Scientist: The target is 2,3,4,5-tetrahydropyridine-2,6-dicarboxylate N-succinyltransferase from unclassified Acidobacteriota, possibly just one domain of it.

Target sequence: MHLSAGSQIGGVLEPVGALPVIVEDDVLIGGNCGLYEGTVLKQRAMIGAGTILTGSTPLYDLVRGEVYRMEGDAPLVIPSDVVVVPGSRAIAAGQGKQWDISIYTPVIKYRDSKTGLSIRLEELLR

Starting minibinder sequence: DRKITIIIAYAGDPSDEEAAERYFRRAKRLVERLISDDEEIVEVKRERRPDSVIFVFTVRKKEAQ

A model of the two together, with the target as the first chain:
């Protein structure tokens, strides 16, 4: 794996038994990312700069129209060969809705594209 | 061969060998669930950092039987 400047893997300090972060081969992690407990990054996943992944934050797959979550003891799995970038979702209730504020969520923007990998790598390193 | 890296944030007292072994067994079980039935673990490297314990598992395909 390649971990760029300002990025952190694990960092929620817990007593013995904290959930791991699992990283498979050829994962690229852009600058200023946070990868926290309860996540699995499958091979060749690319994490765009400024992305935060936690077990509690849903991951929106814009290519397949799916939402991935940690469920019970099952971790949040970032699939192989995807590019994850920062995104947002609208707040649906209360003051956030009244102010029209969105909240951060990570999104899968690309999947299974060998041509797009070099373009996405350039974006990750900026 | 391929590698799987397990990172466990802050593993407690660095001199506590029993805790380190418990973390290793947990990491190994996780890797065993992630690899396919035709793969096997052939090497593990351990690294202690101030805030984490890291296990790098090398995995290869089993030979035909």
């Amino acid at each position: 794996m390649h971990l760029s400047a300002g990025s952190q893997i694990g960092g929620v300090l817990e007593p013995v038994g904290a959930l791991p972060v699992i990283v498979e081969d050829d994962v690229l992690i852009g600058g200023n990312c946070g990868l926290y407990e309860g996540t699995v990054l499958k091979q060749r996943a690319m994490i765009g700069a400024g992305t935060i992944l936690t077990g509690s934050t849903p991951l929106y797959d814009l290519v397949r129209g799916e939402v991935y979550r940690m469920e019970g003891d099952a971790p949040l799995v970032i699939p192989s060969d995807v590019v994850v970038v920062p995104g947002s979702r609208a707040i649906a209730a209360g003051q956030g809705k009244q102010w029209d504020i969105s909240i951060y969520t990570p999104v899968i923007k690309y999947r299974d594209s060998k041509t797009g990998l070099s373009i996405r790598l350039e974006e990750l390193l900026r | 061969d391929r590698k799987i890296t397990i990172i466990i944030a802050y593993a407690g007292d660095p001199s506590d060998e029993e805790a380190a072994e418990r973390y290793f067994r947990r990491a190994k079980r996780l890797v065993e669930r992630l690899i396919s039935d035709d793969e096997e673990i052939v090497e593990v490297k351990r690294e202690r950092r101030p805030d984490s314990v890291i296990f790098v598992f090398t995995v290869r395909k089993k030979e035909a039987q």

Colleague: All structures and binding changes here come from a computational model, so they are predictions rather than measurements.

Scientist: What does R22K+L30M do in the binder's first helix?

Colleague: It is predicted to be neutral, so we keep the starting design. Arg22 only grazes the target's Val16, and lysine finds no lasting contact. Met30 rests against the target's Pro20 and Ile22 as Leu30 does, while the binder's Ala9 picks up the target's Gly11. One flexible hydrophobic side chain seems able to stand in for another at position 30.

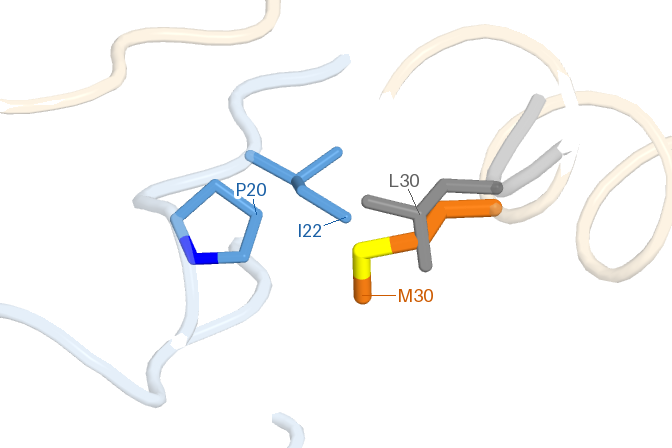
L30M beside the target's Pro20 and Ile22, with the old side chain gray, the new one orange and target residues blue. Only one of the repeated predictions is pictured each time, with dashes for its possible hydrogen bonds; some don't hold up in repeat predictions, and the text doesn't count them.

Scientist: And R2N+I4L, in the binder's first strand?

Colleague: That mutant is predicted to bind worse. Originally, Arg2 lies loosely by the target's Glu24 and Asp25, and Ile4 brushes its Ile22, Val23 and Glu24. The mutant has no reliable pose. Losing a positive charge near two acids could matter, as could losing a strand-favoring, beta-branched residue, but I can't separate the two.

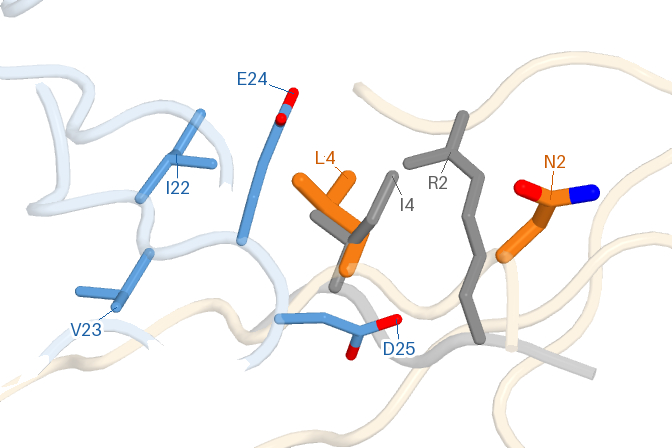
R2N+I4L with the target's Ile22, Val23, Glu24 and Asp25.

Scientist: What about R2Y+R26G?

Colleague: It is predicted to bind more weakly, again with an uncertain placement. Besides removing the charge at position 2, it takes away the helix's Arg26, which lies against the target's Gly17 and hydrogen-bonds to the backbone of Gly17 and Ala18. Glycine has no side chain to reach that loop and tends to loosen helices, so either substitution could be responsible.

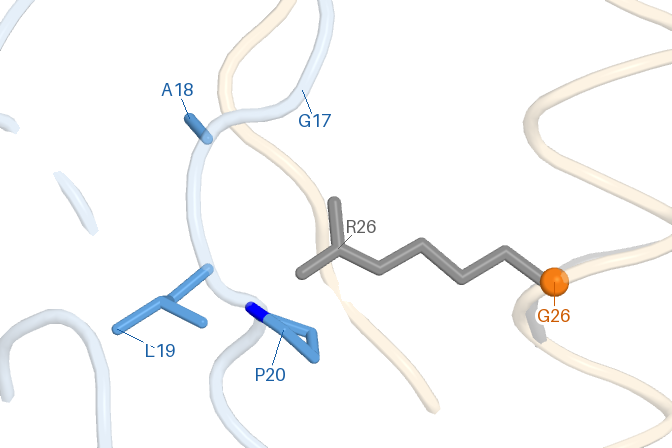
R26G laid onto the earlier design's pose, with the target's Gly17, Ala18, Leu19 and Pro20.

Scientist: How does I4A+I7V fare?

Colleague: It is predicted to bind far worse. The binder's Ile7 touches the target's Ile9 and pairs backbone to backbone with Val21, helping join the binder's strand to a target strand. No dependable pose emerges for the mutant. Both side chains shrink, so I suspect less hydrophobic cover along that pairing, or poorer support for the binder's own fold.

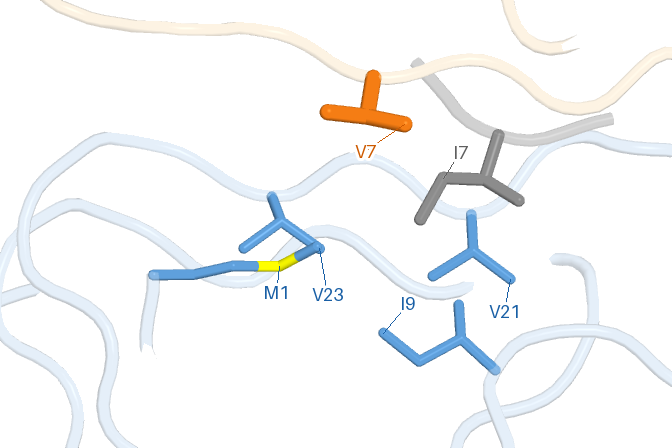
I7V laid onto the earlier design's pose, with the target's Met1, Ile9, Val21 and Val23.

Scientist: And K3P+A9I, toward either end of that strand?

Colleague: The pair is predicted to be strongly deleterious, and the pose is unresolved. The binder's Lys3 makes backbone hydrogen bonds with the target's Asp25, and its Ala9 sits against the target's Gly10. Proline lacks a backbone NH and fits strand pairing poorly, while isoleucine may crowd the spot that alanine occupies. Both explanations are inferences.

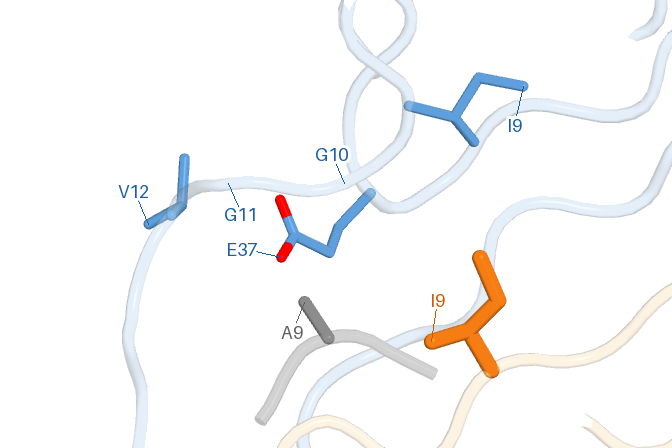
A9I laid onto the earlier design's pose, with the target's Ile9, Gly10, Gly11, Val12 and Glu37.

Scientist: What happens with A9V+L34F?

Colleague: Weaker binding is predicted. This enlarges both Ala9, next to the target's Gly10, and the helix's Leu34, which leans on the target's Ile22. Extra bulk may fit poorly at either site, though without a trustworthy pose I can't point to a clash.

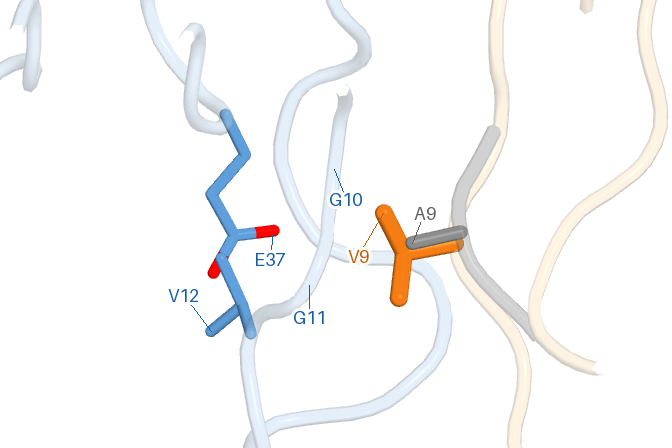
A9V with the target's Gly10, Gly11, Val12 and Glu37.

Scientist: What does R2H do by itself?

Colleague: It is predicted to bind worse, with no convincing pose. Here the cost belongs to position 2 alone. Histidine is shorter than arginine and mostly uncharged, which suggests that a long, positive side chain is useful near the target's Glu24 and Asp25 even when direct contact is light.

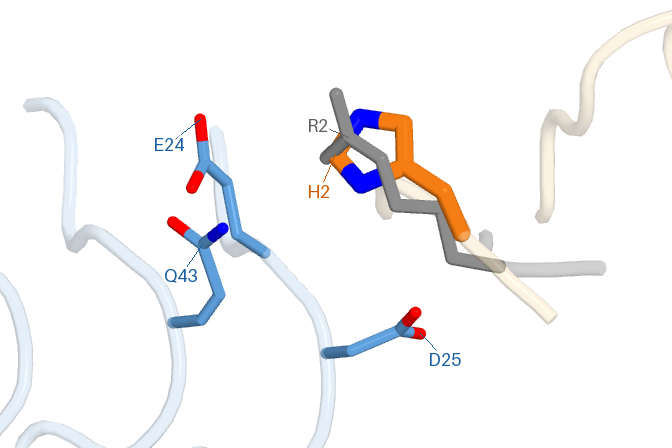
R2H with the target's Glu24, Asp25 and Gln43.

Scientist: And I6T, in the middle of the strand?

Colleague: This mutant is predicted to bind more tightly and becomes the best design so far. Thr6 meets the target's Ile22 just as Ile6 does. Elsewhere, the binder's Leu34 gains the target's Val40, and its Tyr23 leaves the target's Val16. Threonine keeps the beta branch that suits strands in a smaller side chain, perhaps letting the helix settle differently, but the contacts don't fully explain the gain.

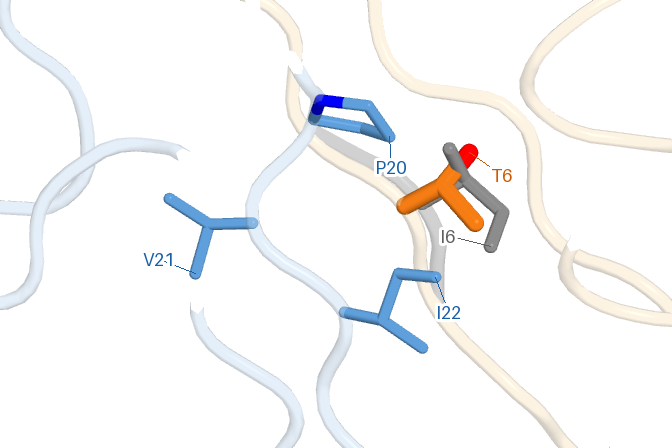
I6T with the target's Pro20, Val21 and Ile22.

Scientist: With Thr6 in place, what does L30K do?

Colleague: Predicted binding is about the same, and we stay with Leu30. Lysine still lies on the target's Pro20 and Ile22, presumably using the hydrocarbon part of its side chain while the charge reaches water. The binder's Ala9 loses touch with the target's Gly10, at no evident net cost.

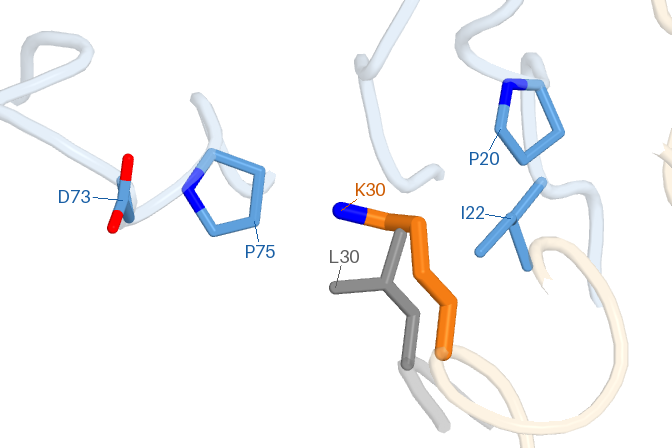
L30K with the target's Pro20, Ile22, Asp73 and Pro75.

Scientist: How about R2F+Y10M?

Colleague: Together they are predicted to be deleterious. In the best design so far, Arg2 forms a salt bridge with the target's Glu24, and phenylalanine trades that for simple contact with Asp25. The binder's loop residue Tyr10 only skims the target's Val12, and methionine holds no steady contact. The lost salt bridge is the likelier cause, given R2H, although Met10 may contribute.

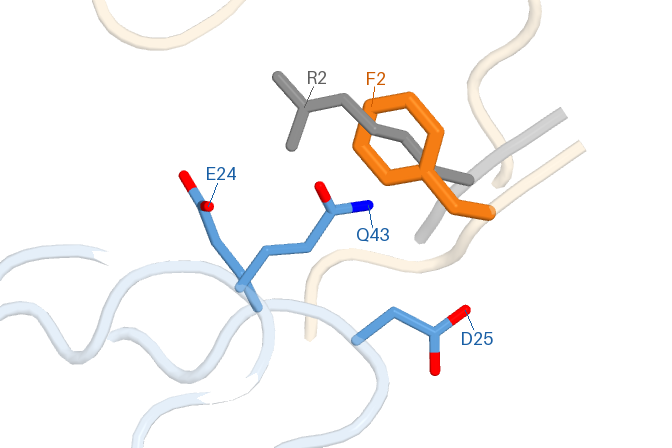
R2F with the target's Glu24, Asp25 and Gln43.

Scientist: What does T6W give?

Colleague: It is predicted to bind much more weakly. Thr6 fits against the target's Ile22, whereas the tryptophan mutant cannot be placed with confidence. Since threonine outperforms isoleucine and tryptophan does so poorly, I infer that room is limited here.

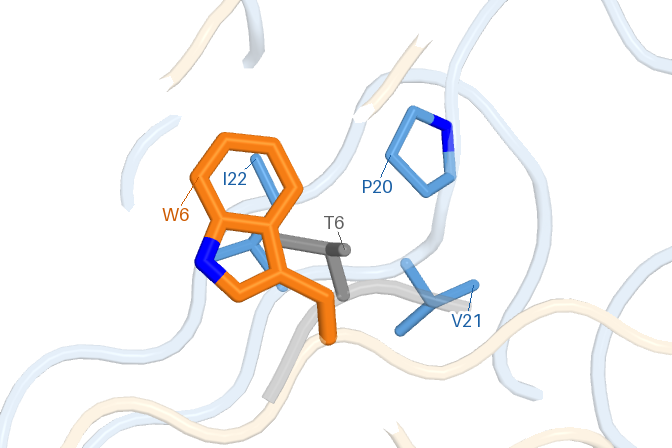
T6W with the target's Pro20, Val21 and Ile22.

Scientist: And I7A?

Colleague: Worse binding is predicted. Ala7 still touches the target's Ile9, but its backbone pairing with Val21 is gone and the binder shifts. The binder's Thr6 now hydrogen-bonds to that valine's backbone, its Thr5 reaches Met1, and its Tyr23 reaches Pro20. Meanwhile, its Thr6, Ile8 and Ala9 lose their packing on the target's Ile22, Pro20 and Gly10, respectively. A methyl group seems too little to hold the strand in position.

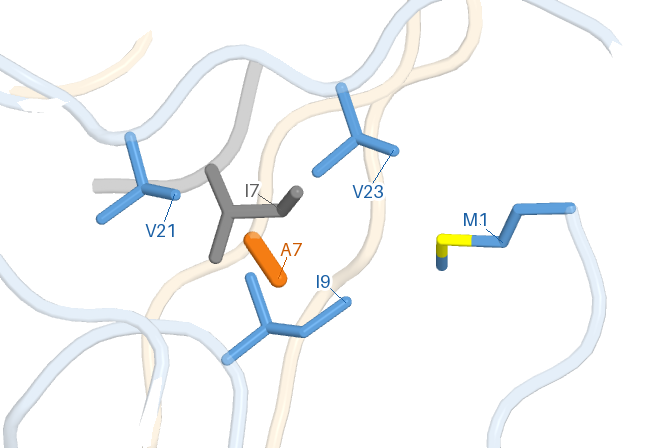
I7A with the target's Met1, Ile9, Val21 and Val23.

Scientist: What comes of K3N+L30A?

Colleague: The combination is predicted to be beneficial, making it the best design so far. Asn3 keeps the hydrogen bond that Lys3 makes to the backbone of the target's Asp25. Ala30 retains the target's Pro20 but gives up Ile22, and the binder's Thr6 and Leu34 lose Ile22 too. Those losses don't explain an improvement. Alanine does suit helices, but neither substitution appears alone, so neither can take the credit.

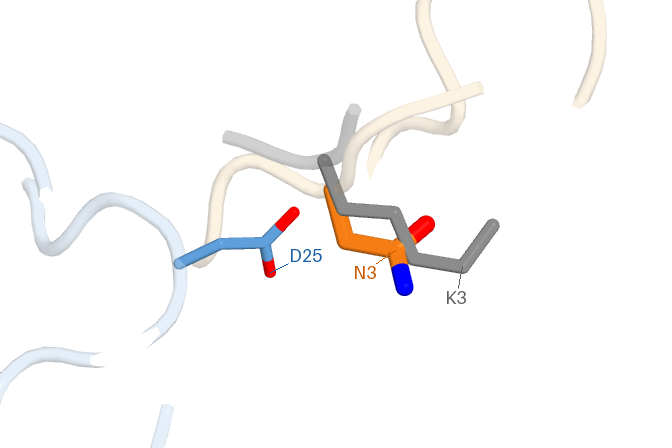
K3N with the target's Asp25.

Scientist: On that background, what does I7F do?

Colleague: It is predicted to bind more weakly. The binder adopts a different pose, with Phe7 against the target's Ile22 and Glu24, in place of isoleucine's contact with Ile9 and backbone pairing with Val21. In this setting, the ring apparently doesn't settle into the original site.

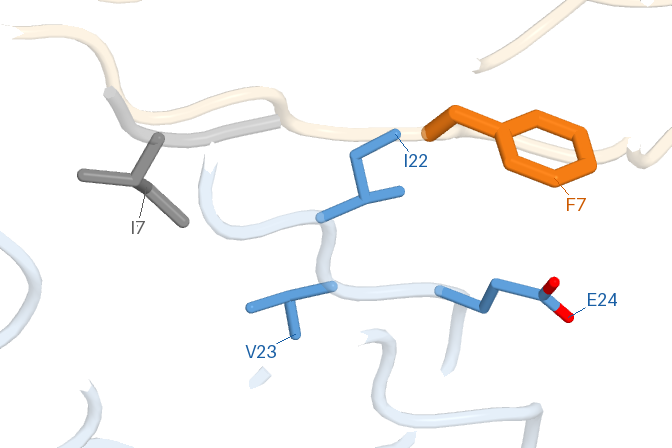
I7F with the target's Ile22, Val23 and Glu24, the old binder laid onto the new pose.

Scientist: And I7F+I8F?

Colleague: That mutant is predicted to bind better and takes over as the best design so far. Phe7 keeps the backbone pairing with the target's Val21 and spreads across Met1, Ile9, Val21 and Val23, a broader hydrophobic patch than isoleucine covers. Phe8 lies on the target's Pro20, as Ile8 does, and aromatic rings often pack well against proline. Since I7F alone is deleterious in the predictions, Phe8 may hold the strand where Phe7 can fit. What I8F does alone is unknown.

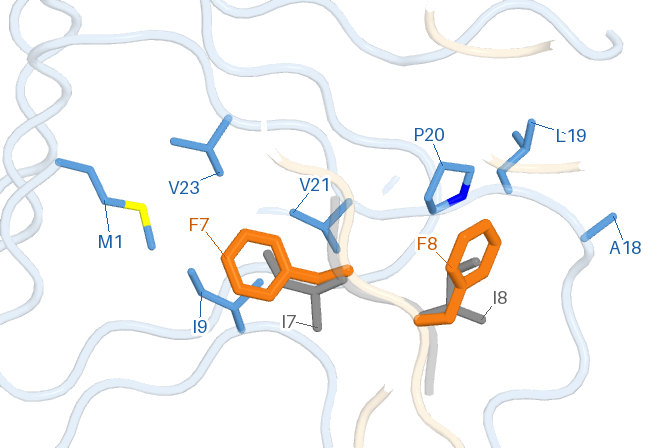
I7F+I8F with the target's Met1, Ile9, Ala18, Leu19, Pro20, Val21 and Val23.

Scientist: From there, how does F7H+A9Q do?

Colleague: Much weaker binding is predicted. Of the target's hydrophobic patch, His7 keeps only Ile9, and the backbone pairing with Val21 goes. Gln9 merely brushes the target's Gly11, as alanine does, and Val12. The binder's Phe8 loses Pro20. New contacts from its Asn3 to the Asp25 backbone, Thr6 to the Val21 backbone and Tyr23 to Pro20 don't compensate. A polar ring probably suits this patch poorly, though glutamine may share the blame.

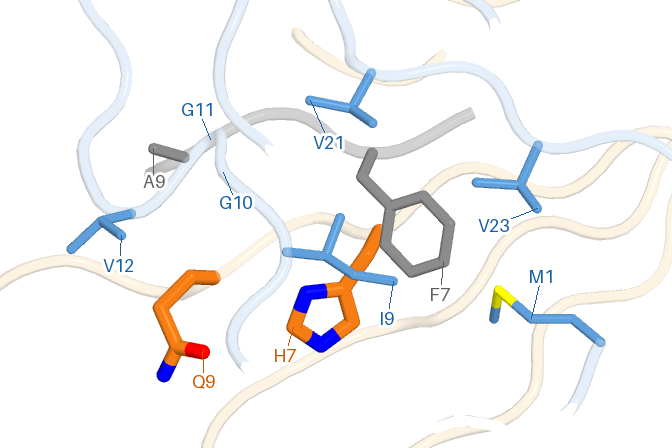
F7H+A9Q with the target's Met1, Ile9, Gly10, Gly11, Val12, Val21 and Val23.

Scientist: And T5Y+R26I?

Colleague: It is predicted to bind far worse. Thr5 pairs backbone to backbone with the target's Val23, while Tyr5 loses that pairing and only grazes Asp25. Arg26 hydrogen-bonds to the backbone of the target's Ala18, which isoleucine's side chain cannot do, and Ile26 sits loosely near Gly17, Ala18 and Pro20. Both strand and helix lose an anchor, so I can't apportion the cost.

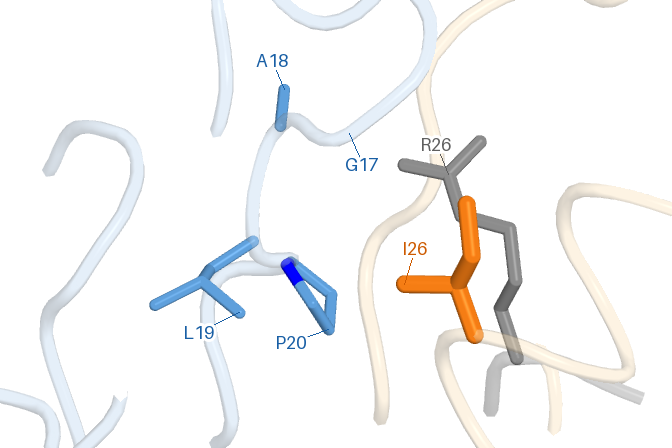
R26I with the target's Gly17, Ala18, Leu19 and Pro20.

Scientist: Which design is best overall?

Colleague: The one carrying K3N+I6T+I7F+I8F+L30A. It is predicted to bind far more tightly than the start, with a confidently modelled interface.

Final sequence: DRNITTFFAYAGDPSDEEAAERYFRRAKRAVERLISDDEEIVEVKRERRPDSVIFVFTVRKKEAQ

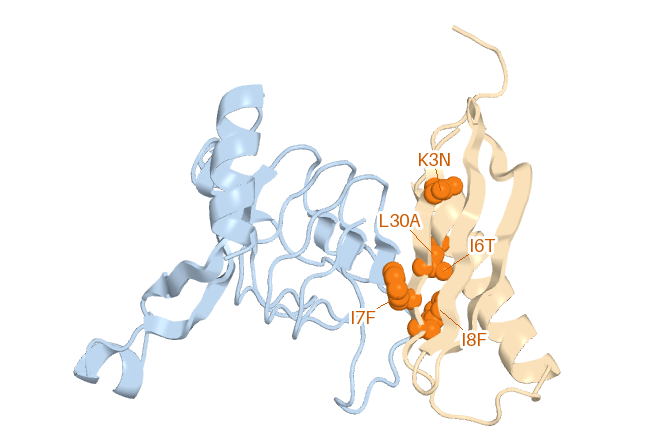
The final complex, with the target pale blue, the binder pale orange and side chains that differ from the start as orange spheres.

Scientist: So what does this target want from a binder?

Colleague: The predictions favor a strand that pairs with the target's Val21 and Val23 through binder positions 7 and 5, with Asn3 bonding to the Asp25 backbone. Along it, they favor a long positive Arg2 for the target's Glu24, a compact Thr6 against Ile22, and Phe7 together with Phe8, covering the Met1, Ile9, Val21 and Val23 patch and Pro20.

On the binder's helix, Arg26 bonds to the target's Ala18 backbone, Arg33 forms a salt bridge with Asp73, and Leu34 meets Val40, though no mutant isolates their contributions. Position 30, over the target's Pro20, is tolerant, and alanine suffices.

The predictions argue against losing Arg2, putting tryptophan at 6, shrinking position 7, or using Phe7 without Phe8. With less certainty, because these come only in pairs, they also discourage proline at 3, tyrosine at 5, histidine at 7, anything larger than alanine at 9, and replacing Arg26.